# Editing a minibinder for eukaryotic translation initiation factor 4C

The target is eukaryotic translation initiation factor 4C from Bilateria: MPKNKGKGGKNRRRGKNENESEKRELVFKEDGQEYAQVIKMLGNGRLEAMCFDGTKRLCHIRGKLRKKVWINTSDIILVGLRDYQDNKADVILKYNADEARSLKAYGELPEHDETVTLGDED

The starting binder is: ERTFYLSIMYDDSDPDDPTFFVEQGYPGGDAAAAWFDANDEEDVVEGTIKKVREFGFEVSEEELREMLEEARKNPGKEITEYRKQQ

The two are predicted to dock like this:
């Protein structure tokens, strides 16, 4: 069967759903990918991002990303790294607020609330 | 005293899917960018005006349509306008 018909199939209809926050599968990074936070836009389809491995990278925003989806300064994104050009990457997708929270809950992103009391916490 | 910018680029490399790339914000500061279907010009206009307002600026429909038209005449080139904040 081709279409996803999960339990709430009816309410998954395209376009007309006023709850517009469609839940899509959360995408986790794979080898050669990294989570990043947008630092600034550079124009010409490029941005600078701080990747969570501690490296600032120049990232290309490909024209085939989802239309009408704004990538903002400070957004969490997934980028694809290049093996021999470590300072460059390509934007794969942008995470919305719910997805970024889920990534934090899964331990994929750091939480700034980790003011853990040293020693006693563990 | 910050300078606001609005950039638009028309990409017709795929004639079946022409797009506008819109970017605006403050150089070195907050900014946002998105792709739009160029066949739905009203959507580009509405989406851009709304986002520009979120940054605390205004652009008229007339000004924006002029920028879109200039971008169409220069595919692949960014058409950029700058505005001084008050």
């Amino acid at each position: 069967m081709p279409k996803n018909k999960g339990k709430g199939g009816k309410n998954r209809r395209r376009g007309k759903n006023e709850n517009e926050s469609e839940k899509r599968e959360l995408v986790f990074k794979e080898d050669g990918q990294e989570y990043a936070q947008v630092i600034k836009m550079l124009g010409n389809g490029r941005l600078e991002a701080m990747c969570f491995d501690g490296t600032k990278r120049l990232c290309h925003i490909r024209g085939k990303l989802r239309k009408k989806v704004w990538i903002n300064t400070s957004d969490i994104i997934l980028v694809g790294l290049r093996d021999y050009q470590d300072n460059k990457a390509d934007v794969i997708l942008k995470y919305n607020a719910d997805e970024a929270r889920s990534l934090k809950a899964y331990g994929e992103l750091p939480e700034h609330d980790e003011t853990v009391t040293l020693g006693d916490e563990d | 005293e910050r300078t606001f910018y609005l950039s638009i680029m028309y990409d017709d490399s795929d004639p079946d899917d022409p797009t506008f790339f819109v970017e605006q914000g403050y150089p070195g500061g907050d900014a946002a960018a998105a792709w739009f279907d160029a066949n739905d010009e009203e959507d580009v206009v509405e989406g851009t005006i709304k986002k520009v307002r979120e940054f605390g600026f205004e652009v008229s429909e007339e000004e924006l349509r002029e920028m879109l038209e200039e971008a169409r005449k220069n595919p692949g080139k960014e058409i950029t306008e700058y505005r001084k904040q008050q």

Every structure and binding outcome here comes from prediction, and none from measurement.

## 1. A34Y

Binder A34, in strand 3, rests against target W70. What happens when it becomes tyrosine?

The edit is predicted to be severely damaging, and the starting design remains the incumbent, the best so far. The variant cannot be placed reliably on the target, so its contacts are unknown. A site that suits a methyl group may lack room for a ring.

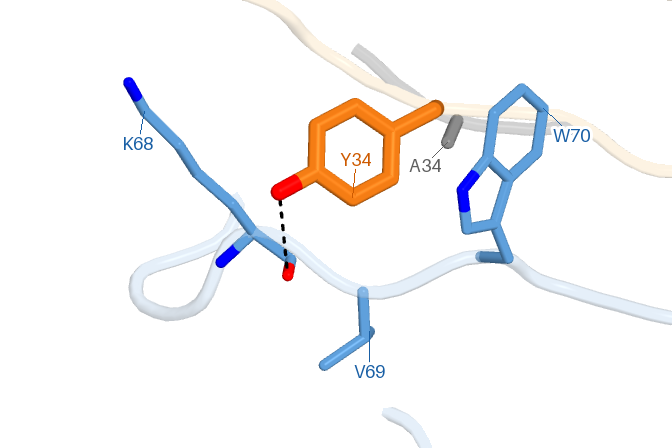
A34Y is shown with the old side chain in gray, the new one in orange, and target K68, V69 and W70 in blue. In every panel, a dashed line is a polar contact in that particular model; a bond that most other predictions lack is treated as absent in the text.

## 2. A31S+A34Y

Binder A31, also in strand 3, touches target M41 and hydrogen-bonds through its backbone to target T73. How does serine here fare alongside A34Y, next to target W70?

The pair ranks far lower than the incumbent, again without a dependable binding arrangement. A34Y alone does the same, so the serine's effect is unclear.

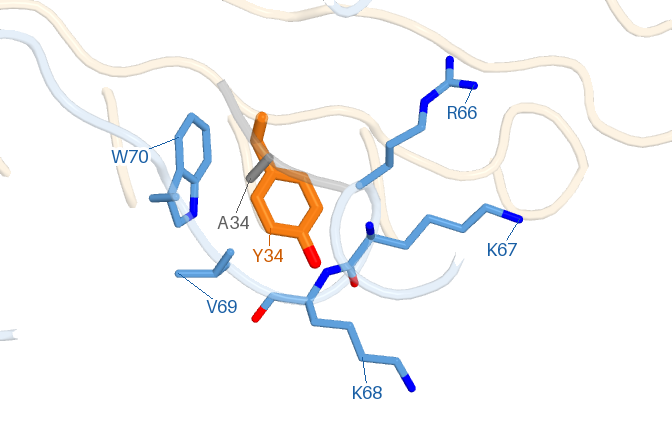
A34Y is shown with target R66, K67, K68, V69 and W70.

## 3. K51V

From helix 1, binder K51 leans on target W70. Can valine take its place?

Valine is predicted to destabilize the complex, so lysine stays. The new residue still touches target W70, but its short, branched side chain may cover the ring less well than lysine's long, charged one.

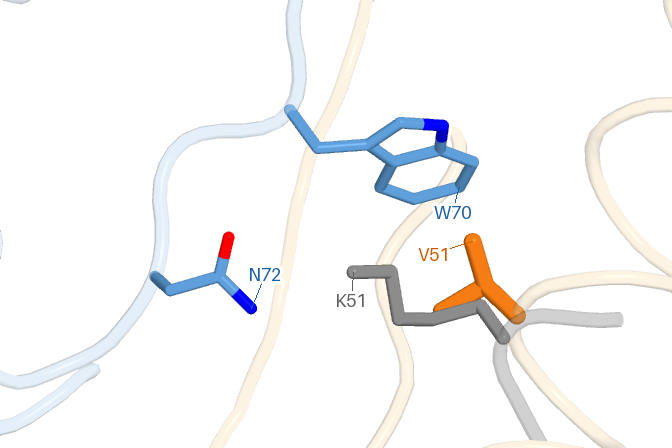
K51V appears beside target W70 and N72.

## 4. E23I+Q24K+W35Y

In binder strand 2, E23 touches target M41 and hydrogen-bonds to the target G43 backbone, while Q24 meets target W70. Binder W35, in strand 3, touches target G63 and shares a backbone hydrogen bond with target K68. What follows from changing all three?

The variant ranks lower and is set aside. Binder Y35 keeps the backbone bond, adds hydrogen bonds to the backbone of target I61, R62 and G63, and reaches target L65. However, binder I23 only rests on target G43, and binder K24 scarcely reaches target W70. The losses on strand 2 may outweigh the gains.

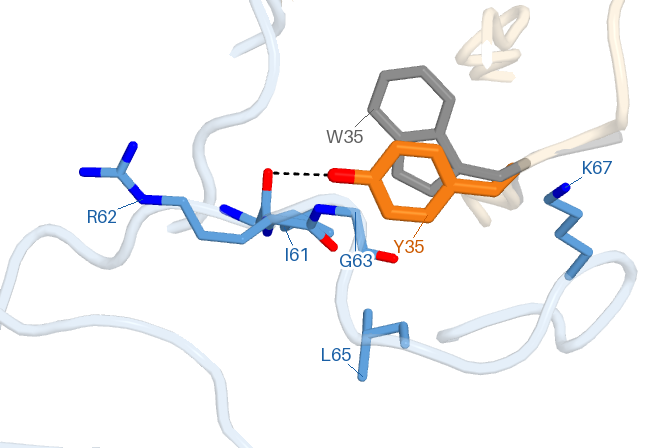
W35Y is drawn with target I61, R62, G63, L65 and K67.

## 5. F21Y+D43E

Binder F21, in strand 2, lies against target G45 and I61, and binder D43, in helix 1, forms a salt bridge with target K68. What do an added hydroxyl and a longer acid do?

Together they are predicted to stabilize the complex, and this variant becomes the incumbent. Binder Y21 touches target G45 but no longer I61, while binder E43 keeps the salt bridge. Glutamate may reach the lysine more comfortably, though neither edit can be credited separately.

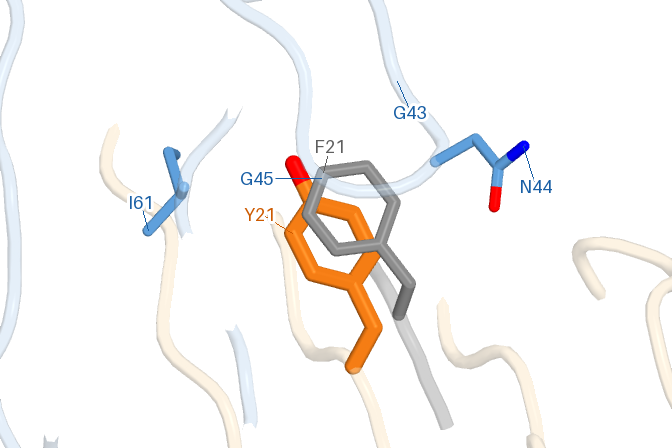
F21Y is shown near target G43, N44, G45 and I61.

## 6. Y10F+Q24M+E62K

Binder Q24 contacts target W70, whereas binder Y10 in strand 1 and E62 in helix 2 have no lasting contact with the target. How does this combination compare?

It ranks higher, and all three edits are carried forward. Binder M24 lies on target W70, and the other two positions still make no consistent contact. Binder K51 also gains a hydrogen bond to target N72, and binder E78 gains contact with target N44. Flexible, nonpolar methionine suits an indole ring and is a plausible contributor, but it is not tested alone.

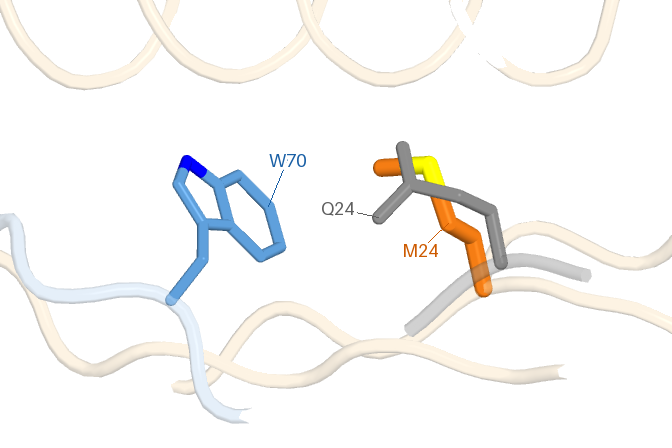
Q24M appears with target W70.

## 7. G76L

Binder G76 sits in a loop and only grazes target N44. Does a leucine make a difference?

Leucine is predicted to be tolerated, ranking about level with the incumbent, which keeps its glycine. It too only brushes target N44, suggesting that this position is too peripheral for the added bulk to matter.

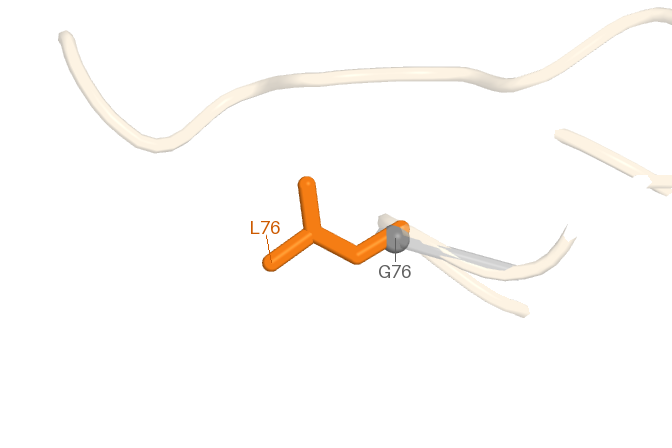
G76L is shown with no target residue near enough to draw.

## 8. D30E+A32V+F36Y

Along binder strand 3, D30 skims target T73, A32 touches target W70, and F36 rests on target K68 and W70. What if each grows a little?

The result is predicted to destabilize the complex greatly. Binder E30 loses its faint contact, V32 adds target N72, and Y36 keeps both partners. The hydrogen bond from binder K51 to target N72 disappears, so valine may be crowding that spot, although the other edits could contribute.

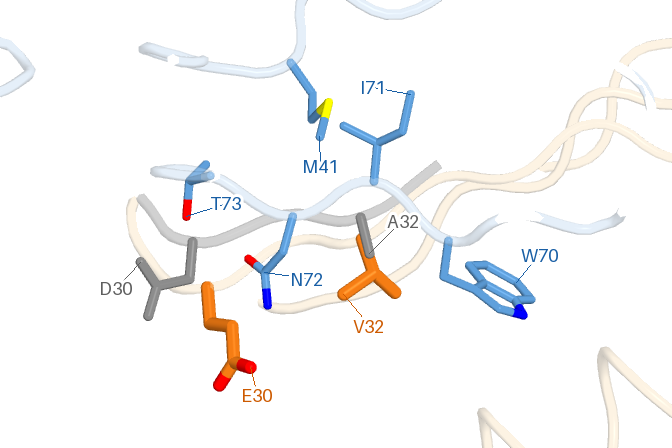
A32V and D30E are drawn with target M41, W70, I71, N72 and T73.

## 9. V22Y+K51N

Binder V22, in strand 2, and binder K51 both touch target W70, and the lysine also hydrogen-bonds to target N72. How do tyrosine and asparagine fare in their places?

This variant ranks far lower, and the prediction settles on no trustworthy placement. Tyrosine may crowd target W70, while asparagine, like valine before it, lacks lysine's reach and charge. Their effects cannot be separated.

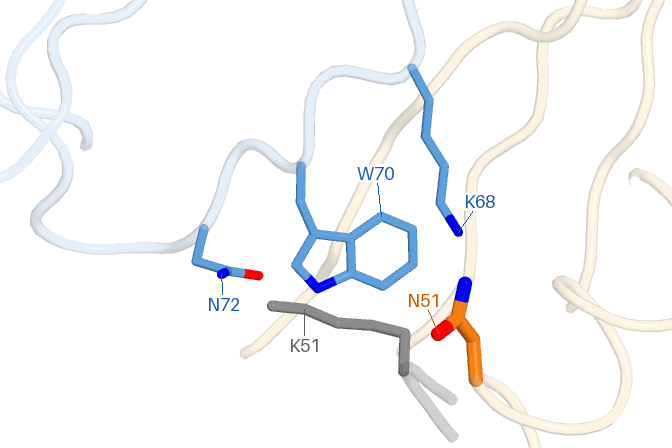
K51N is shown with target K68, W70 and N72.

## 10. A34L+E78L

Binder A34 sits on target W70. Binder loop residue E78 touches target G43 and N44, hydrogen-bonding to the latter's backbone. What does leucine do at both positions?

The combination is predicted to be highly damaging. Binder L34 touches target K68, V69 and W70, but binder F36 loses target K68. Binder L78 cannot make the side-chain hydrogen bond and hardly meets target N44. Both that loss and crowding at position 34 are plausible causes.

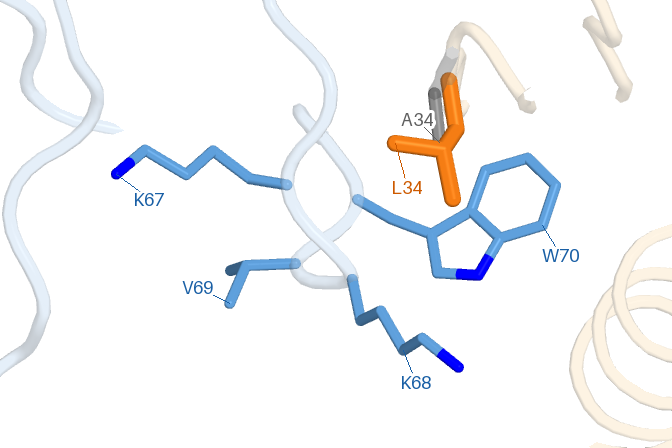
A34L appears among target K67, K68, V69 and W70.

## 11. A33F

Binder A33, in strand 3, touches target M41 and pairs its backbone with target I71. How does phenylalanine suit these nonpolar neighbors?

This single edit ranks far below the incumbent. The ring reaches target M41, L47, I61 and I71, and the backbone bond survives, but binder A31 loses its packing on target M41, as does binder E78 on target N44. Accommodating the ring probably shifts the surrounding interface, so more neighbors need not mean a better fit.

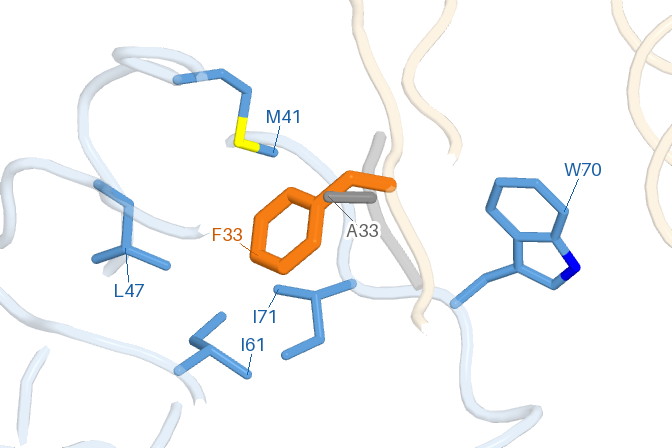
A33F is drawn with target M41, L47, I61, W70 and I71.

## 12. T19S

Binder T19, in strand 2, lies against target K67. What comes of removing its methyl group?

The edit is predicted to be advantageous and gives a new incumbent. Binder S19 now makes only a glancing contact with target K67, while binder W35 gains contact with that lysine. The smaller residue may let the lysine settle against the tryptophan.

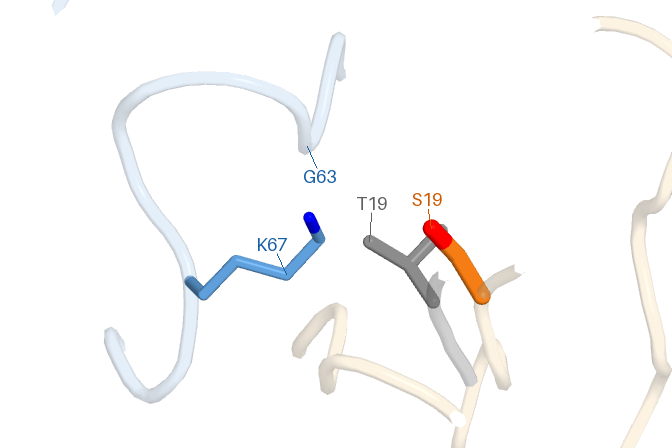
T19S is shown beside target G63 and K67.

## 13. Y21K+A32T

In the incumbent, binder Y21 covers target N44 and G45, and binder A32 meets target W70. What is the effect of lysine and threonine here?

Strong destabilization of the complex is predicted. Binder K21 keeps only faint contact with that target loop. Binder T32 adds hydrogen bonds to target N72 and the target I71 backbone, but binder A31 loses its bonds to target T73, and binder E23 loses target M41. A branched residue at 32 may pry the end of the strand away, and losing the ring at 21 may add to the cost.

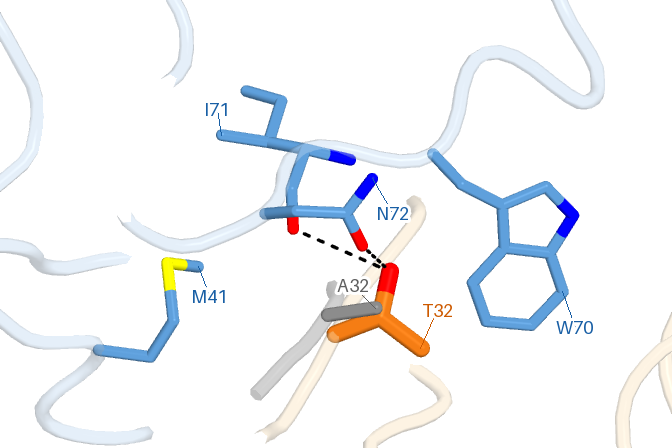
A32T appears with target M41, W70, I71 and N72.

## 14. A32V+A34Y+W35V

Binder A32 and A34 touch target W70. Binder W35 spans target I61, R62, G63 and K67, with hydrogen bonds to the backbone of target I61 and K68. What if the alanines grow and the tryptophan shrinks?

The variant ranks much lower. Binder V32 adds target N72, and binder Y34 hydrogen-bonds to the target K68 backbone. Binder V35 retains only target I61 and G63, with neither hydrogen bond, and binder F36 again loses target K68. Bulk seems to have moved from a roomy site to tight ones.

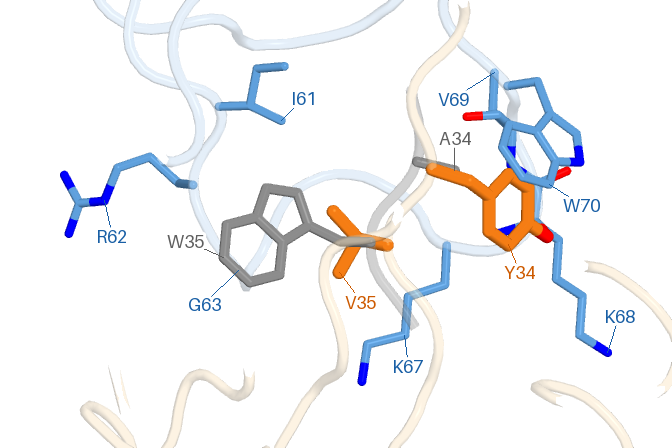
W35V and A34Y are shown with target I61, R62, G63 and K67 through W70.

## 15. E23F+A31V+A32V

Binder E23 and A31 both touch target M41 and hydrogen-bond to target G43 and T73, respectively, while binder A32 rests on target W70. How do larger, nonpolar side chains compare?

They are predicted to be very damaging, and no reliable complex emerges. Phenylalanine cannot supply glutamate's hydrogen bond, and the valines may obstruct strand pairing, but there are no contacts to confirm either idea.

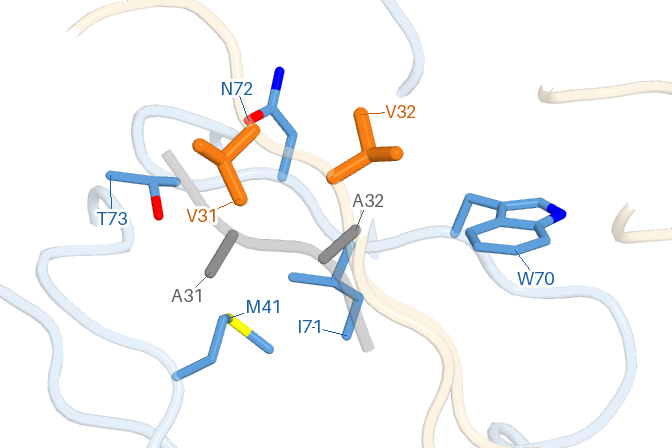
A31V and A32V are drawn with target M41, W70, I71, N72 and T73.

## 16. E23S+A33G+F36Q

Binder E23 and A33 share target M41 as a partner, and binder F36 touches target K68 and W70. What happens with smaller residues at all three?

The variant ranks lower, leaving the incumbent in place. Binder S23 only skims target G43, binder G33 keeps its backbone bond to target I71, and neither touches target M41. Binder Q36 retains target K68, but both it and binder A32 lose target W70. Reduced nonpolar packing is the likely cost.

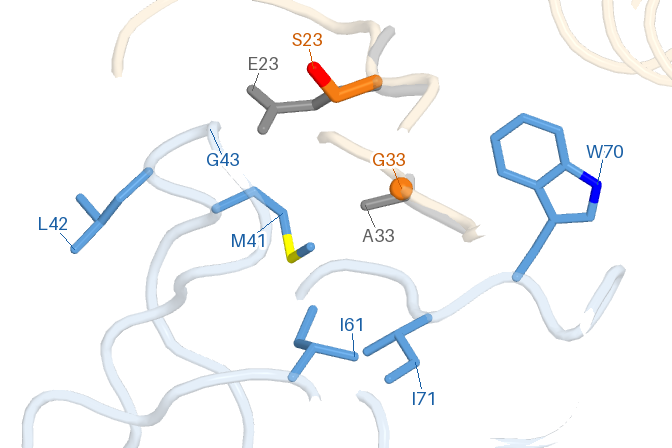
A33G and E23S appear with target M41, L42, G43, I61, W70 and I71.

## 17. G29E+D30Q+A32N

Early in binder strand 3, G29 and D30 lightly brush target T73, and A32 contacts target W70. How does this polar set fare?

It is predicted to destabilize the complex markedly. Binder E29 grazes target M41 and T73, Q30 has no stable partner, and N32 adds target N72. As with Y21K+A32T, binder A31 loses its bonds to target T73 and binder E23 loses target M41. This repetition points to size at position 32, though no variant isolates it.

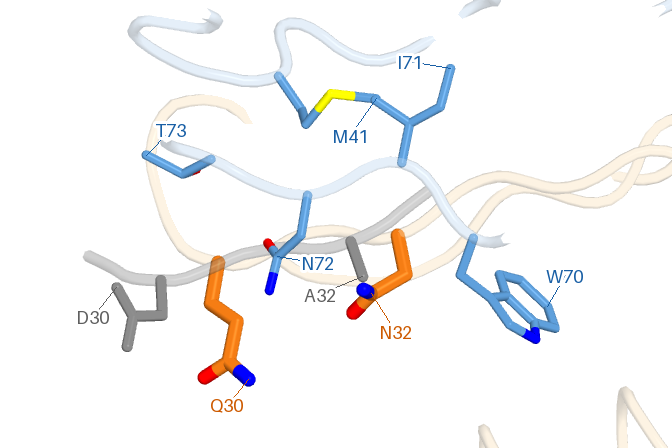
A32N and D30Q are shown with target M41, W70, I71, N72 and T73.

## 18. D14N+A34P

Binder loop residue D14 forms a salt bridge with target K64, and binder A34 lies on target W70. What do a neutral amide and a proline bring?

The pair ranks far lower and is not kept. The salt bridge vanishes, and although binder P34 touches target K68 and W70, binder V22 loses target W70. Proline's constrained backbone probably distorts the strand, and the missing charge may matter too.

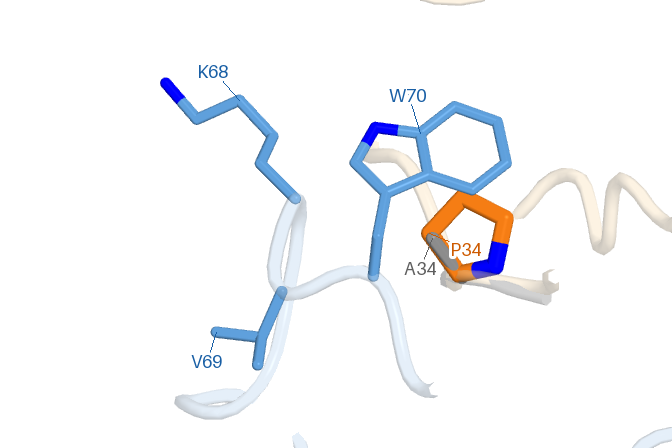
A34P is drawn beside target K68, V69 and W70.

## The resulting design

The best design is variant 12, which carries Y10F+T19S+F21Y+Q24M+D43E+E62K. It ranks far higher than the start, and its interface is predicted with confidence.

Its sequence is: ERTFYLSIMFDDSDPDDPSFYVEMGYPGGDAAAAWFDANDEEEVVEGTIKKVREFGFEVSEKELREMLEEARKNPGKEITEYRKQQ

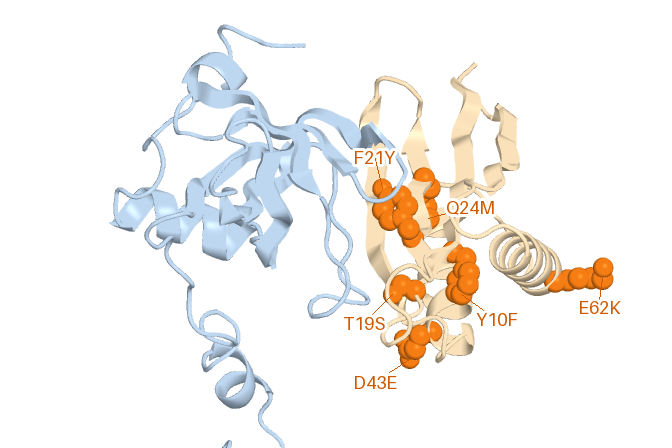
The whole final complex shows the target in pale blue, the binder in pale orange, and side chains that differ from the start as orange spheres.

## What this target wants from a binder

The predictions favor a binder strand whose backbone pairs with target T73, I71 and K68 through binder positions 31, 33 and 35. Alanine is favored from 31 through 34, with direct evidence against large rings at 33 and 34 and only combined edits to go on at 31 and 32. Large aromatic residues fit just beyond, with binder W35 over target I61 to G63 and binder F36 against target K68 and W70.

Around that strand, the favored design surrounds target W70 with nonpolar binder V22 and M24 and the long chain of K51. It places tyrosine at 21 by target G45 and a small serine at 19 near target K67. Binder E23 and E78 hydrogen-bond to the backbone of target G43 and N44, while acidic binder D14, D17 and E43 face target K64, K67 and K68.

The predictions disfavor variants that put bulk or proline into the alanine stretch, strip packing from target M41 and W70, or gain new contacts at the expense of the backbone pairing.